The target is a winged helix-turn-helix domain-containing protein from Streptomyces shenzhenensis, and the sequence used here may be just one domain of it. Its site is mostly helical, with nonpolar side chains lying among charged ones.

Target sequence: MTDGHRPAGRLALHPDTRAVTLDGRTVRLSRKEFQLLALFVAEPDTVHTAAELVRRVWHAPPLPEAGPAVDVEVARLRAKLGFPPFLHGRRGAGYRLDASALSEAGPADAEGADPE

The starting design is a 69-residue minibinder: MSRFRLSREQAAEVRDYIERVDDGNPRRTWRRLRRRFPGMPPDVLFLLLLLYSDTVPDNAREFWRRIRQ

This is the structural model for those sequences.
Amino acid sequence: MTDGHRPAGRLALHPDTRAVTLDGRTVRLSRKEFQLLALFVAEPDTVHTAAELVRRVWHAPPLPEAGPAVDVEVARLRAKLGFPPFLHGRRGAGYRLDASALSEAGPADAEGADPE
Amino acid sequence: MSRFRLSREQAAEVRDYIERVDDGNPRRTWRRLRRRFPGMPPDVLFLLLLLYSDTVPDNAREFWRRIRQ
């Protein structure tokens, strides 16, 4: 029973408390930040546009102003997570979670480990 | 309204304000937003409230209908 598979490895979501464990540390997120991260985790490797995020996370119609507003929220989420390498994206192009960046057995905690 | 363009800087300012004043009373937070940002169209301010407030309920469409009546 080894597990030829592992959960997403370095990142664990705890919905009851809105806490996230990333590489052994716990980060608490606001309700909306958690919902946003949960969407990325549920659909990895998929680019989500700001308009889509407003519809699916905030259940609101995507006004033209949604892009800058979502950009601020994603930037906040990234900062709280310590600018993780698995959450990619930029204004106007959308955002995605890179599943392969989560799945490695990151030693030395993972992010910063310079194997070379 | 038809020519309002939200900048990231404006959105961040509203987000920071909401974080400071949001106290679990969405009607009070909404009134504070309108008073603090009087030049911003109400529909844009409401979008920002939905995106940034941790205390606005998931059924925010019903909330919005009530405060606009």

All structures here are computed, and every verdict on binding is a prediction drawn from them, with nothing measured. Each variant mutates the baseline, meaning the best binder so far.

## Variant 1

Binder R15, in helix 1, forms salt bridges with target E33 and E73 and lies against V72 and R76. Binder loop residue D54 contacts target S30 and R31, while R61, in helix 4, grazes target H59. Do R to S at position 15, D to F at position 54 and R to W at position 61 push affinity up or down?

Sharply down, in the prediction. No reliable bound arrangement emerges, and the three mutations cannot be judged separately.

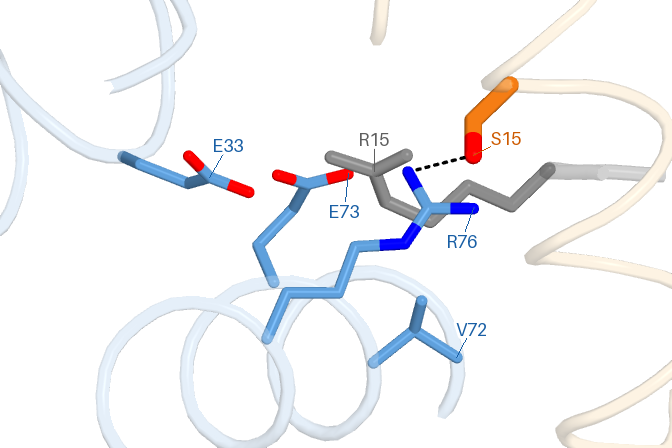
R to S at position 15, with the old side chain gray, the new one orange, and target E33, V72, E73 and R76 blue. Dashes in these pictures mark polar contacts in a single prediction; some don't hold up in repeat predictions, and the text doesn't count them.

## Variant 2

Binder L51, in helix 3, rests against target W58, A69 and V70, and its backbone hydrogen-bonds to W58. After L to H at position 51, does binding go down?

Yes, predicted binding falls steeply, and the binder cannot be placed with confidence. A polar histidine ring probably suits this nonpolar patch poorly.

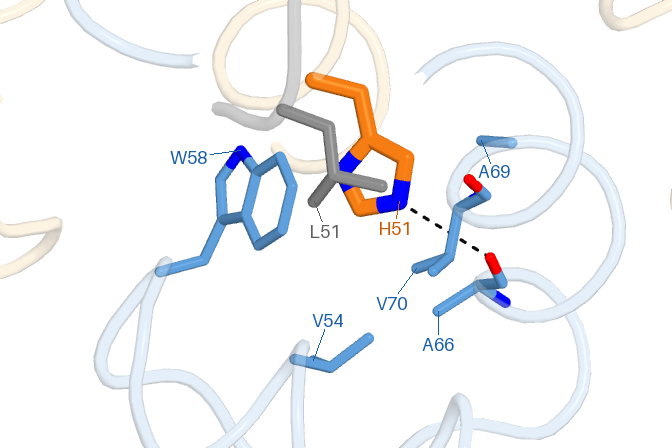
L to H at position 51, with target V54, W58, A66, A69 and V70.

## Variant 3

Binder D16, in helix 1, brushes target R76, and the backbone of binder loop residue V56 hydrogen-bonds to target R31. Is D to E at position 16 with V to P at position 56 an improvement?

No, it is a predicted step backward, with the docking left uncertain. Proline lacks an amide hydrogen and restricts the backbone, so it may disturb the loop, although position 16 could also contribute.

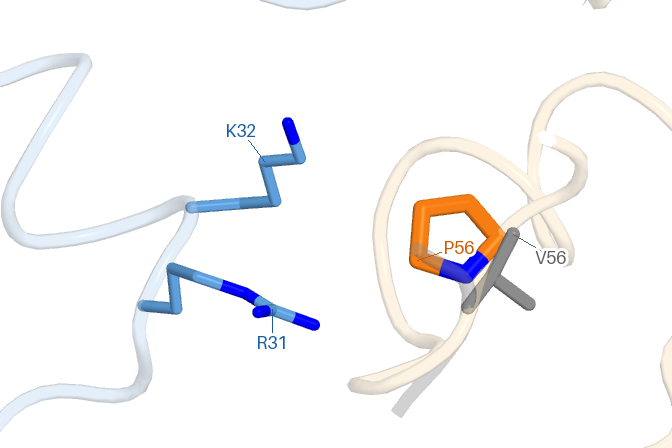
V to P at position 56, with target R31 and K32.

## Variant 4

Binder L6, in a loop, leans on target E65. How does L to R at position 6 affect the thermodynamic favorability of binding?

It is computed to drop a long way, and no dependable complex is found. Arginine near glutamate looks attractive, but leucine's nonpolar packing may be worth more than a possible salt bridge.

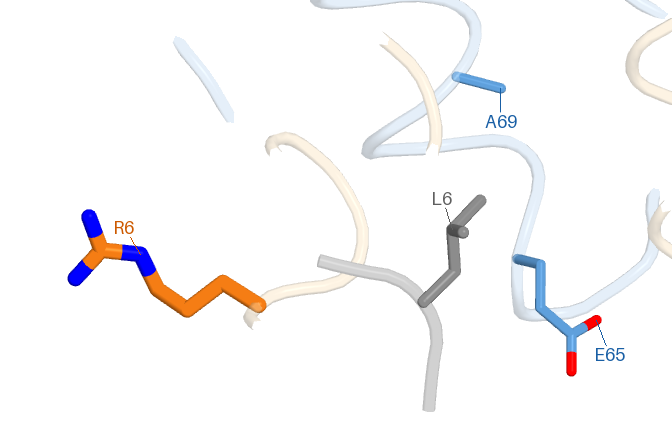
L to R at position 6, with the variant laid onto the earlier design's pose beside target E65 and A69.

## Variant 5

Binder L47, in helix 3, nestles among target V54, L63 and A66. Does L to Q at position 47 leave the target bound more firmly?

No, less firmly, according to the model, which leaves the new contacts unresolved. These nonpolar side chains offer an amide no hydrogen bonds, so burying glutamine is probably costly.

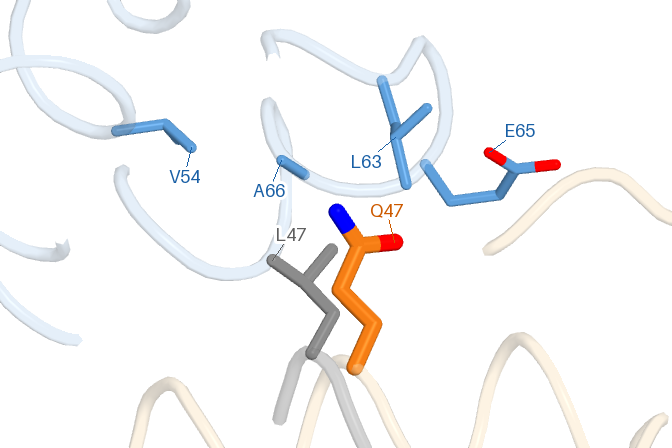
L to Q at position 47, with target V54, L63, E65 and A66.

## Variant 6

Binder D54 sits against target S30 and hydrogen-bonds to target R31 through both its backbone and its side chain. Would a variant with D to W at position 54 outcompete the baseline?

No, it is expected to lose badly, and its placement is unclear. Tryptophan cannot accept aspartate's hydrogen bond from the target backbone, and its bulk may crowd the loop.

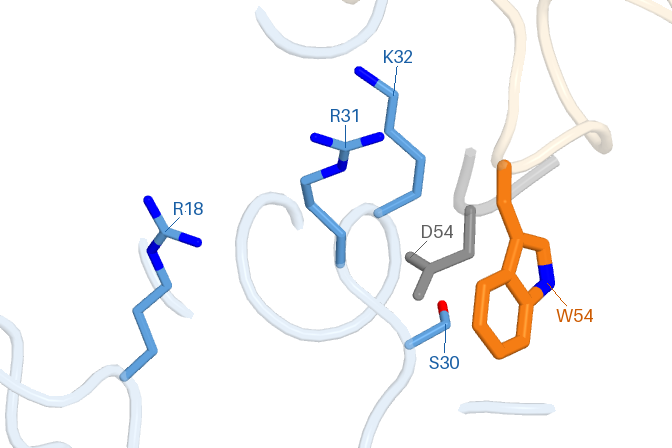
D to W at position 54, with target R18, S30, R31 and K32.

## Variant 7

Binder D58, in a loop, forms salt bridges with target R31 and K32. Which way does D to E at position 58 move affinity?

Down, by prediction. The glutamate keeps the charge but makes no lasting contact with the target, which suggests that these salt bridges depend on aspartate's shorter reach.

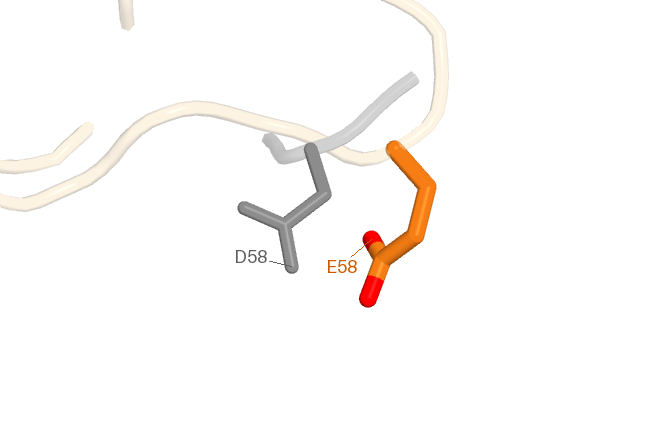
D to E at position 58, with the old binder laid onto the new pose and no target residue close enough to draw.

## Variant 8

Binder Y52, in helix 3, lies across target A69, V72 and E73 and hydrogen-bonds to the A69 backbone. Binder R15 pairs with target E33 and E73, and binder loop residue T55 skims target R31. After R to E at position 15, Y to W at position 52 and T to Q at position 55, does binding weaken?

Yes, modelled binding weakens greatly, with no trustworthy pose. Tryptophan lacks tyrosine's hydroxyl, and glutamate may be repelled by the target's acids, but neither effect is isolated.

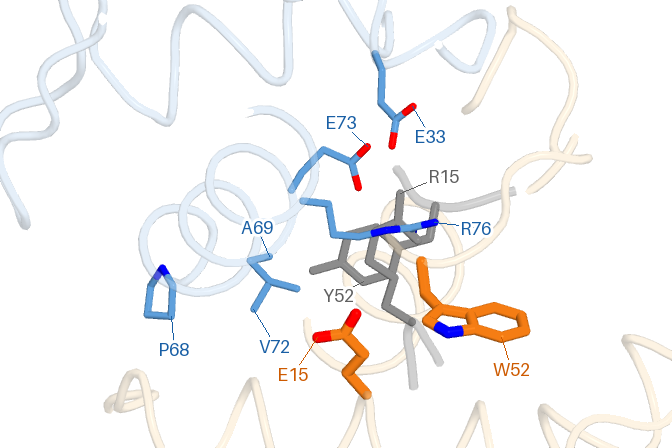
R to E at position 15 and Y to W at position 52, with target E33, P68, A69, V72, E73 and R76.

## Variant 9

Besides bridging to target E33 and E73, binder R15 presses against target V72 and the positively charged R76. Is R to A at position 15 an improvement over the baseline?

Yes, a predicted improvement, and it becomes the baseline. The alanine only grazes target V72 and R76, while binder D43 gains contact with target L63. Relief from charge repulsion or crowding may outweigh the lost salt bridges. Losing arginine is therefore unlikely, by itself, to explain variants 1 and 8.

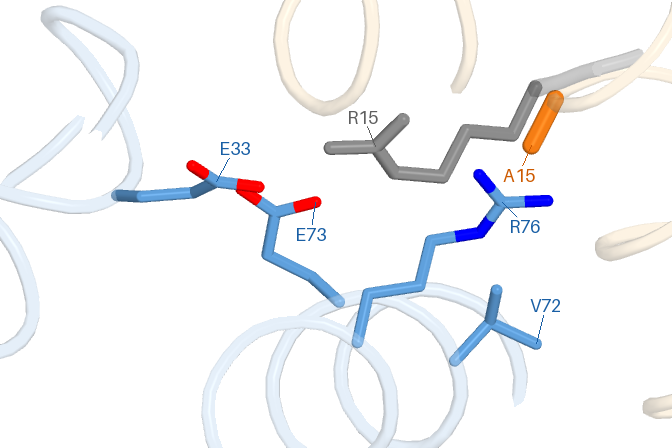
R to A at position 15, with target E33, V72, E73 and R76.

## Variant 10

Binder E19, in helix 1, forms a salt bridge with target R76, as binder D58 does with target R31. Binder L51 covers target W58, A69 and V70. What do E to Q at position 19, L to T at position 51 and D to N at position 58 do to the favorability of binding?

It falls heavily in the calculation, and no convincing complex remains. Neutralizing two acids and shrinking a nonpolar contact could each hurt, in unknown shares.

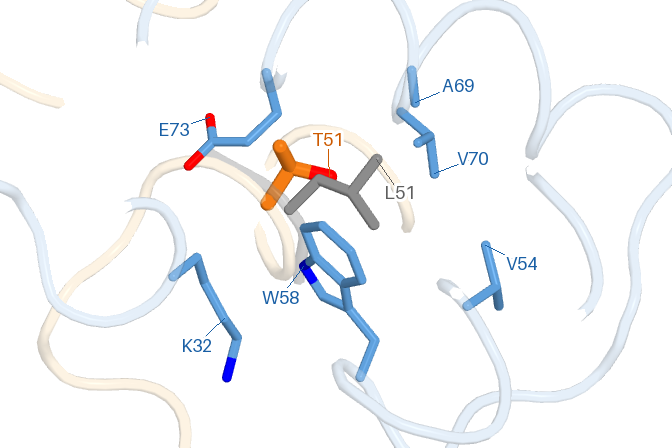
L to T at position 51, with target K32, V54, W58, A69, V70 and E73.

## Variant 11

Neither binder R3, in a loop, nor binder A60, in helix 4, touches the target consistently. Do R to G at position 3 and A to S at position 60 give a firmer hold?

No, the predicted hold is about as firm, and the baseline stays. Neither new residue engages the target steadily. Elsewhere, a backbone hydrogen bond forms from binder S53 to target K32, while one from binder L50 to target W58 disappears.

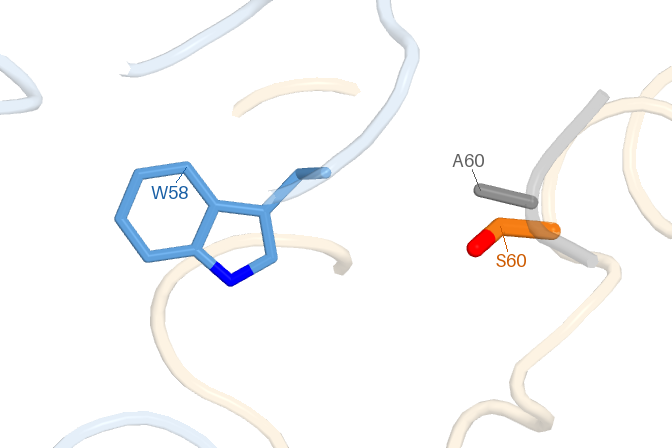
A to S at position 60, with target W58.

## Variant 12

Binder S53, in the loop after helix 3, only just reaches target K32. Would S to W at position 53 let the variant beat the baseline to the target?

No, it is predicted to lose by a wide margin, without a well-defined pose. Serine's faint contact does not explain this, but perhaps the loop has no room for a large ring.

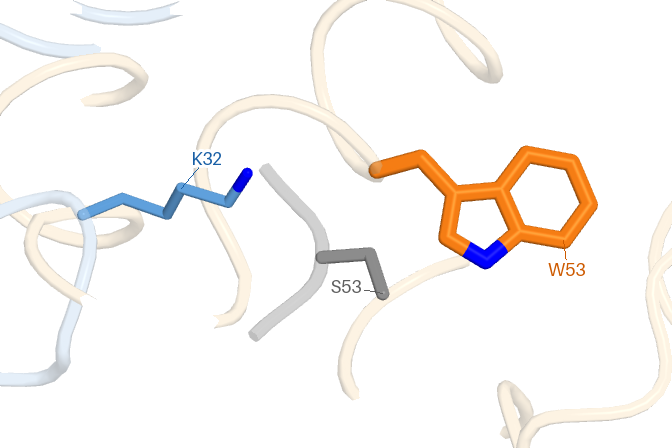
S to W at position 53, with the variant laid onto the earlier design's pose beside target K32.

## Variant 13

Binder A60 has no stable partner on the target. Does A to S at position 60, on its own, push affinity up or down?

Neither direction, the model suggests, so the baseline stands. The serine finds no partner either. The backbone hydrogen bonds trade places as in variant 11, and binder D43 loses contact with target L63, apparently at little net cost.

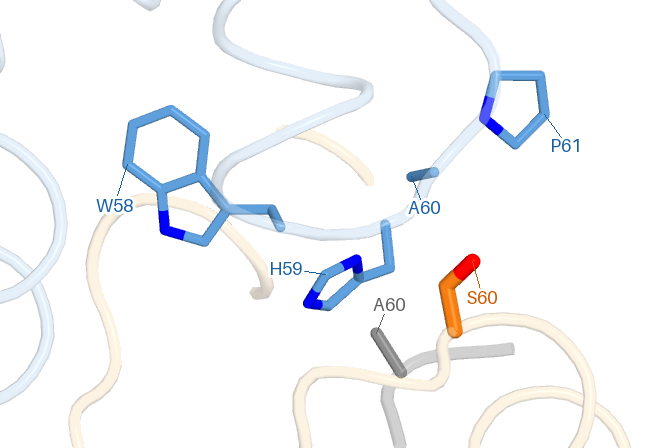
A to S at binder position 60, with target W58, H59, A60 and P61.

## Variant 14

Binder R8, in helix 1, contacts target P68, D71 and the like-charged R91. Binder E19 pairs with target R76, and the backbone of binder L50, in helix 3, hydrogen-bonds to target W58. After R to V at position 8, E to D at position 19 and L to N at position 50, does binding go down?

No, predicted binding goes up instead, and all three mutations enter the baseline. The valine keeps contact with target P68, and the aspartate preserves the salt bridge. The asparagine rests on target W58 and hydrogen-bonds to its backbone and to target K32. Binder L47 also gains contact with target E65, and the backbone of binder V56 bonds to target K32. Reduced repulsion and new hydrogen bonds may both help, but no single mutation can take the credit.

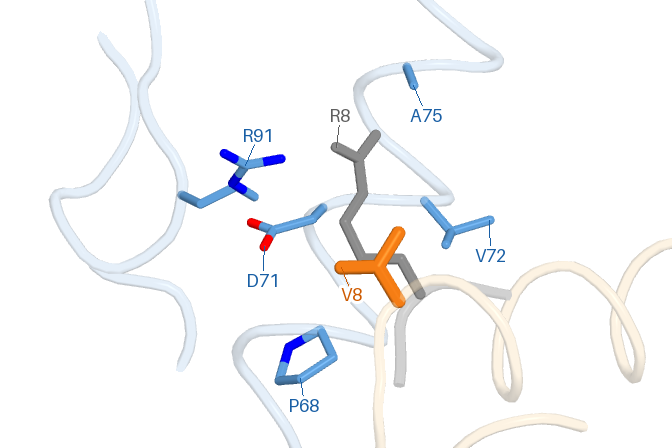
R to V at position 8, with target P68, D71, V72, A75 and R91.

## Variant 15

Binder L48, in helix 3, sits against target A69. Does L to V at position 48 improve on the baseline?

No, it is a large predicted step backward. The valine scarcely reaches target A69, and binder Y52 loses its packing there too. New contacts from binder V8 to target R91 and from binder Y52 to target R76 do not compensate. Leucine's length probably keeps helix 3 seated over the small alanine.

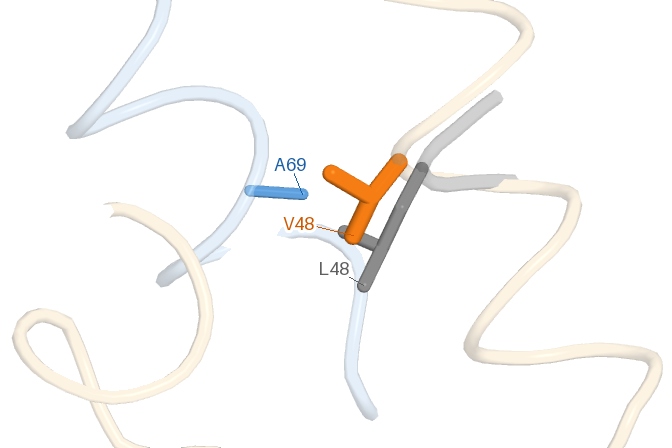
L to V at position 48, with target A69.

## Variant 16

Binder V8 touches target P68, and binder S53 brushes target K32. Binder D54 holds target S30 and R31, now with a salt bridge to R31 as well as hydrogen bonds. How is the favorability of binding affected by V to L at position 8, S to I at position 53 and D to Q at position 54?

It declines sharply in the model, and the binder's position becomes uncertain. The result fits the loop's apparent dislike of larger residues in variants 6 and 12, though position 8 may share the blame.

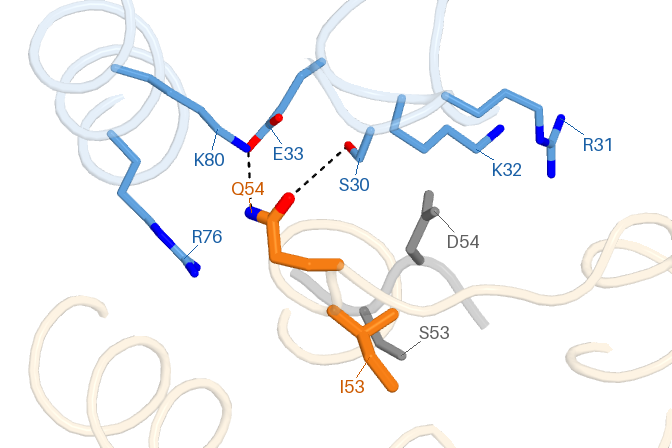
D to Q at position 54 and S to I at position 53, with target S30, R31, K32, E33, R76 and K80.

## Variant 17

Binder Q10 and I18, both in helix 1, make no persistent contact with the target. Do Q to L at position 10 and I to V at position 18 leave the target bound more firmly?

Yes, more firmly by prediction, and both are kept. Neither new residue contacts the target steadily, and binder A11 loses its contact with target V72, so the contacts do not explain the gain.

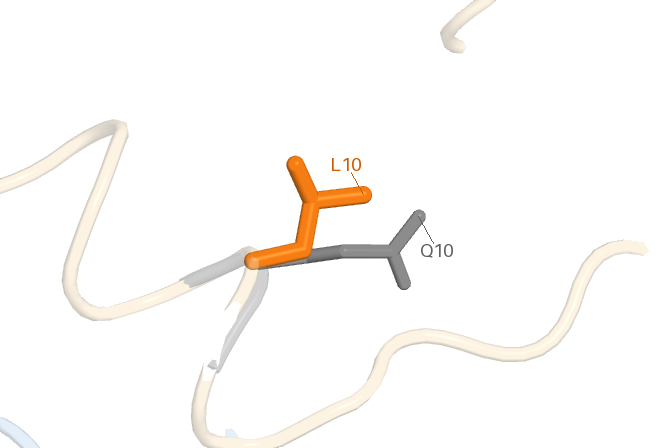
Q to L at position 10, with no target residue close enough to draw.

## The resulting design

Variant 17 is the best design overall, with a confidently modelled interface and far better predicted binding than the start. It carries R to V at position 8, Q to L at position 10, R to A at position 15, I to V at position 18, E to D at position 19 and L to N at position 50.

Final sequence: MSRFRLSVELAAEVADYVDRVDDGNPRRTWRRLRRRFPGMPPDVLFLLLNLYSDTVPDNAREFWRRIRQ

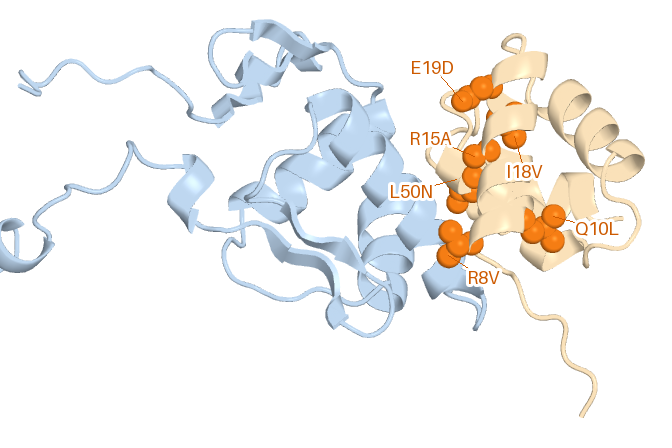
The whole final complex, with the target pale blue, the binder pale orange and side chains that differ from the start as orange spheres.

The predictions favor a nonpolar core on binder helix 3, with leucines at positions 47, 48 and 51 covering target V54, W58, L63, A69 and V70. Beside them, binder Y52 and N50 hydrogen-bond to the target backbone, although neither is tested alone, and binder L6 adds packing on target E65, P68 and A69.

Around that core, they favor aspartates at binder positions 54 and 58 facing target S30, R31 and K32, and the best designs keep an acid at position 19 facing target R76. Alanine is preferred to arginine at position 15, and valine at position 8 belongs to a favorable combination. The things to avoid appear to be arginine at position 6 or beside the target's own arginines, polar or shorter replacements for the core leucines, bulky residues at positions 53 and 54, and a longer acid at position 58.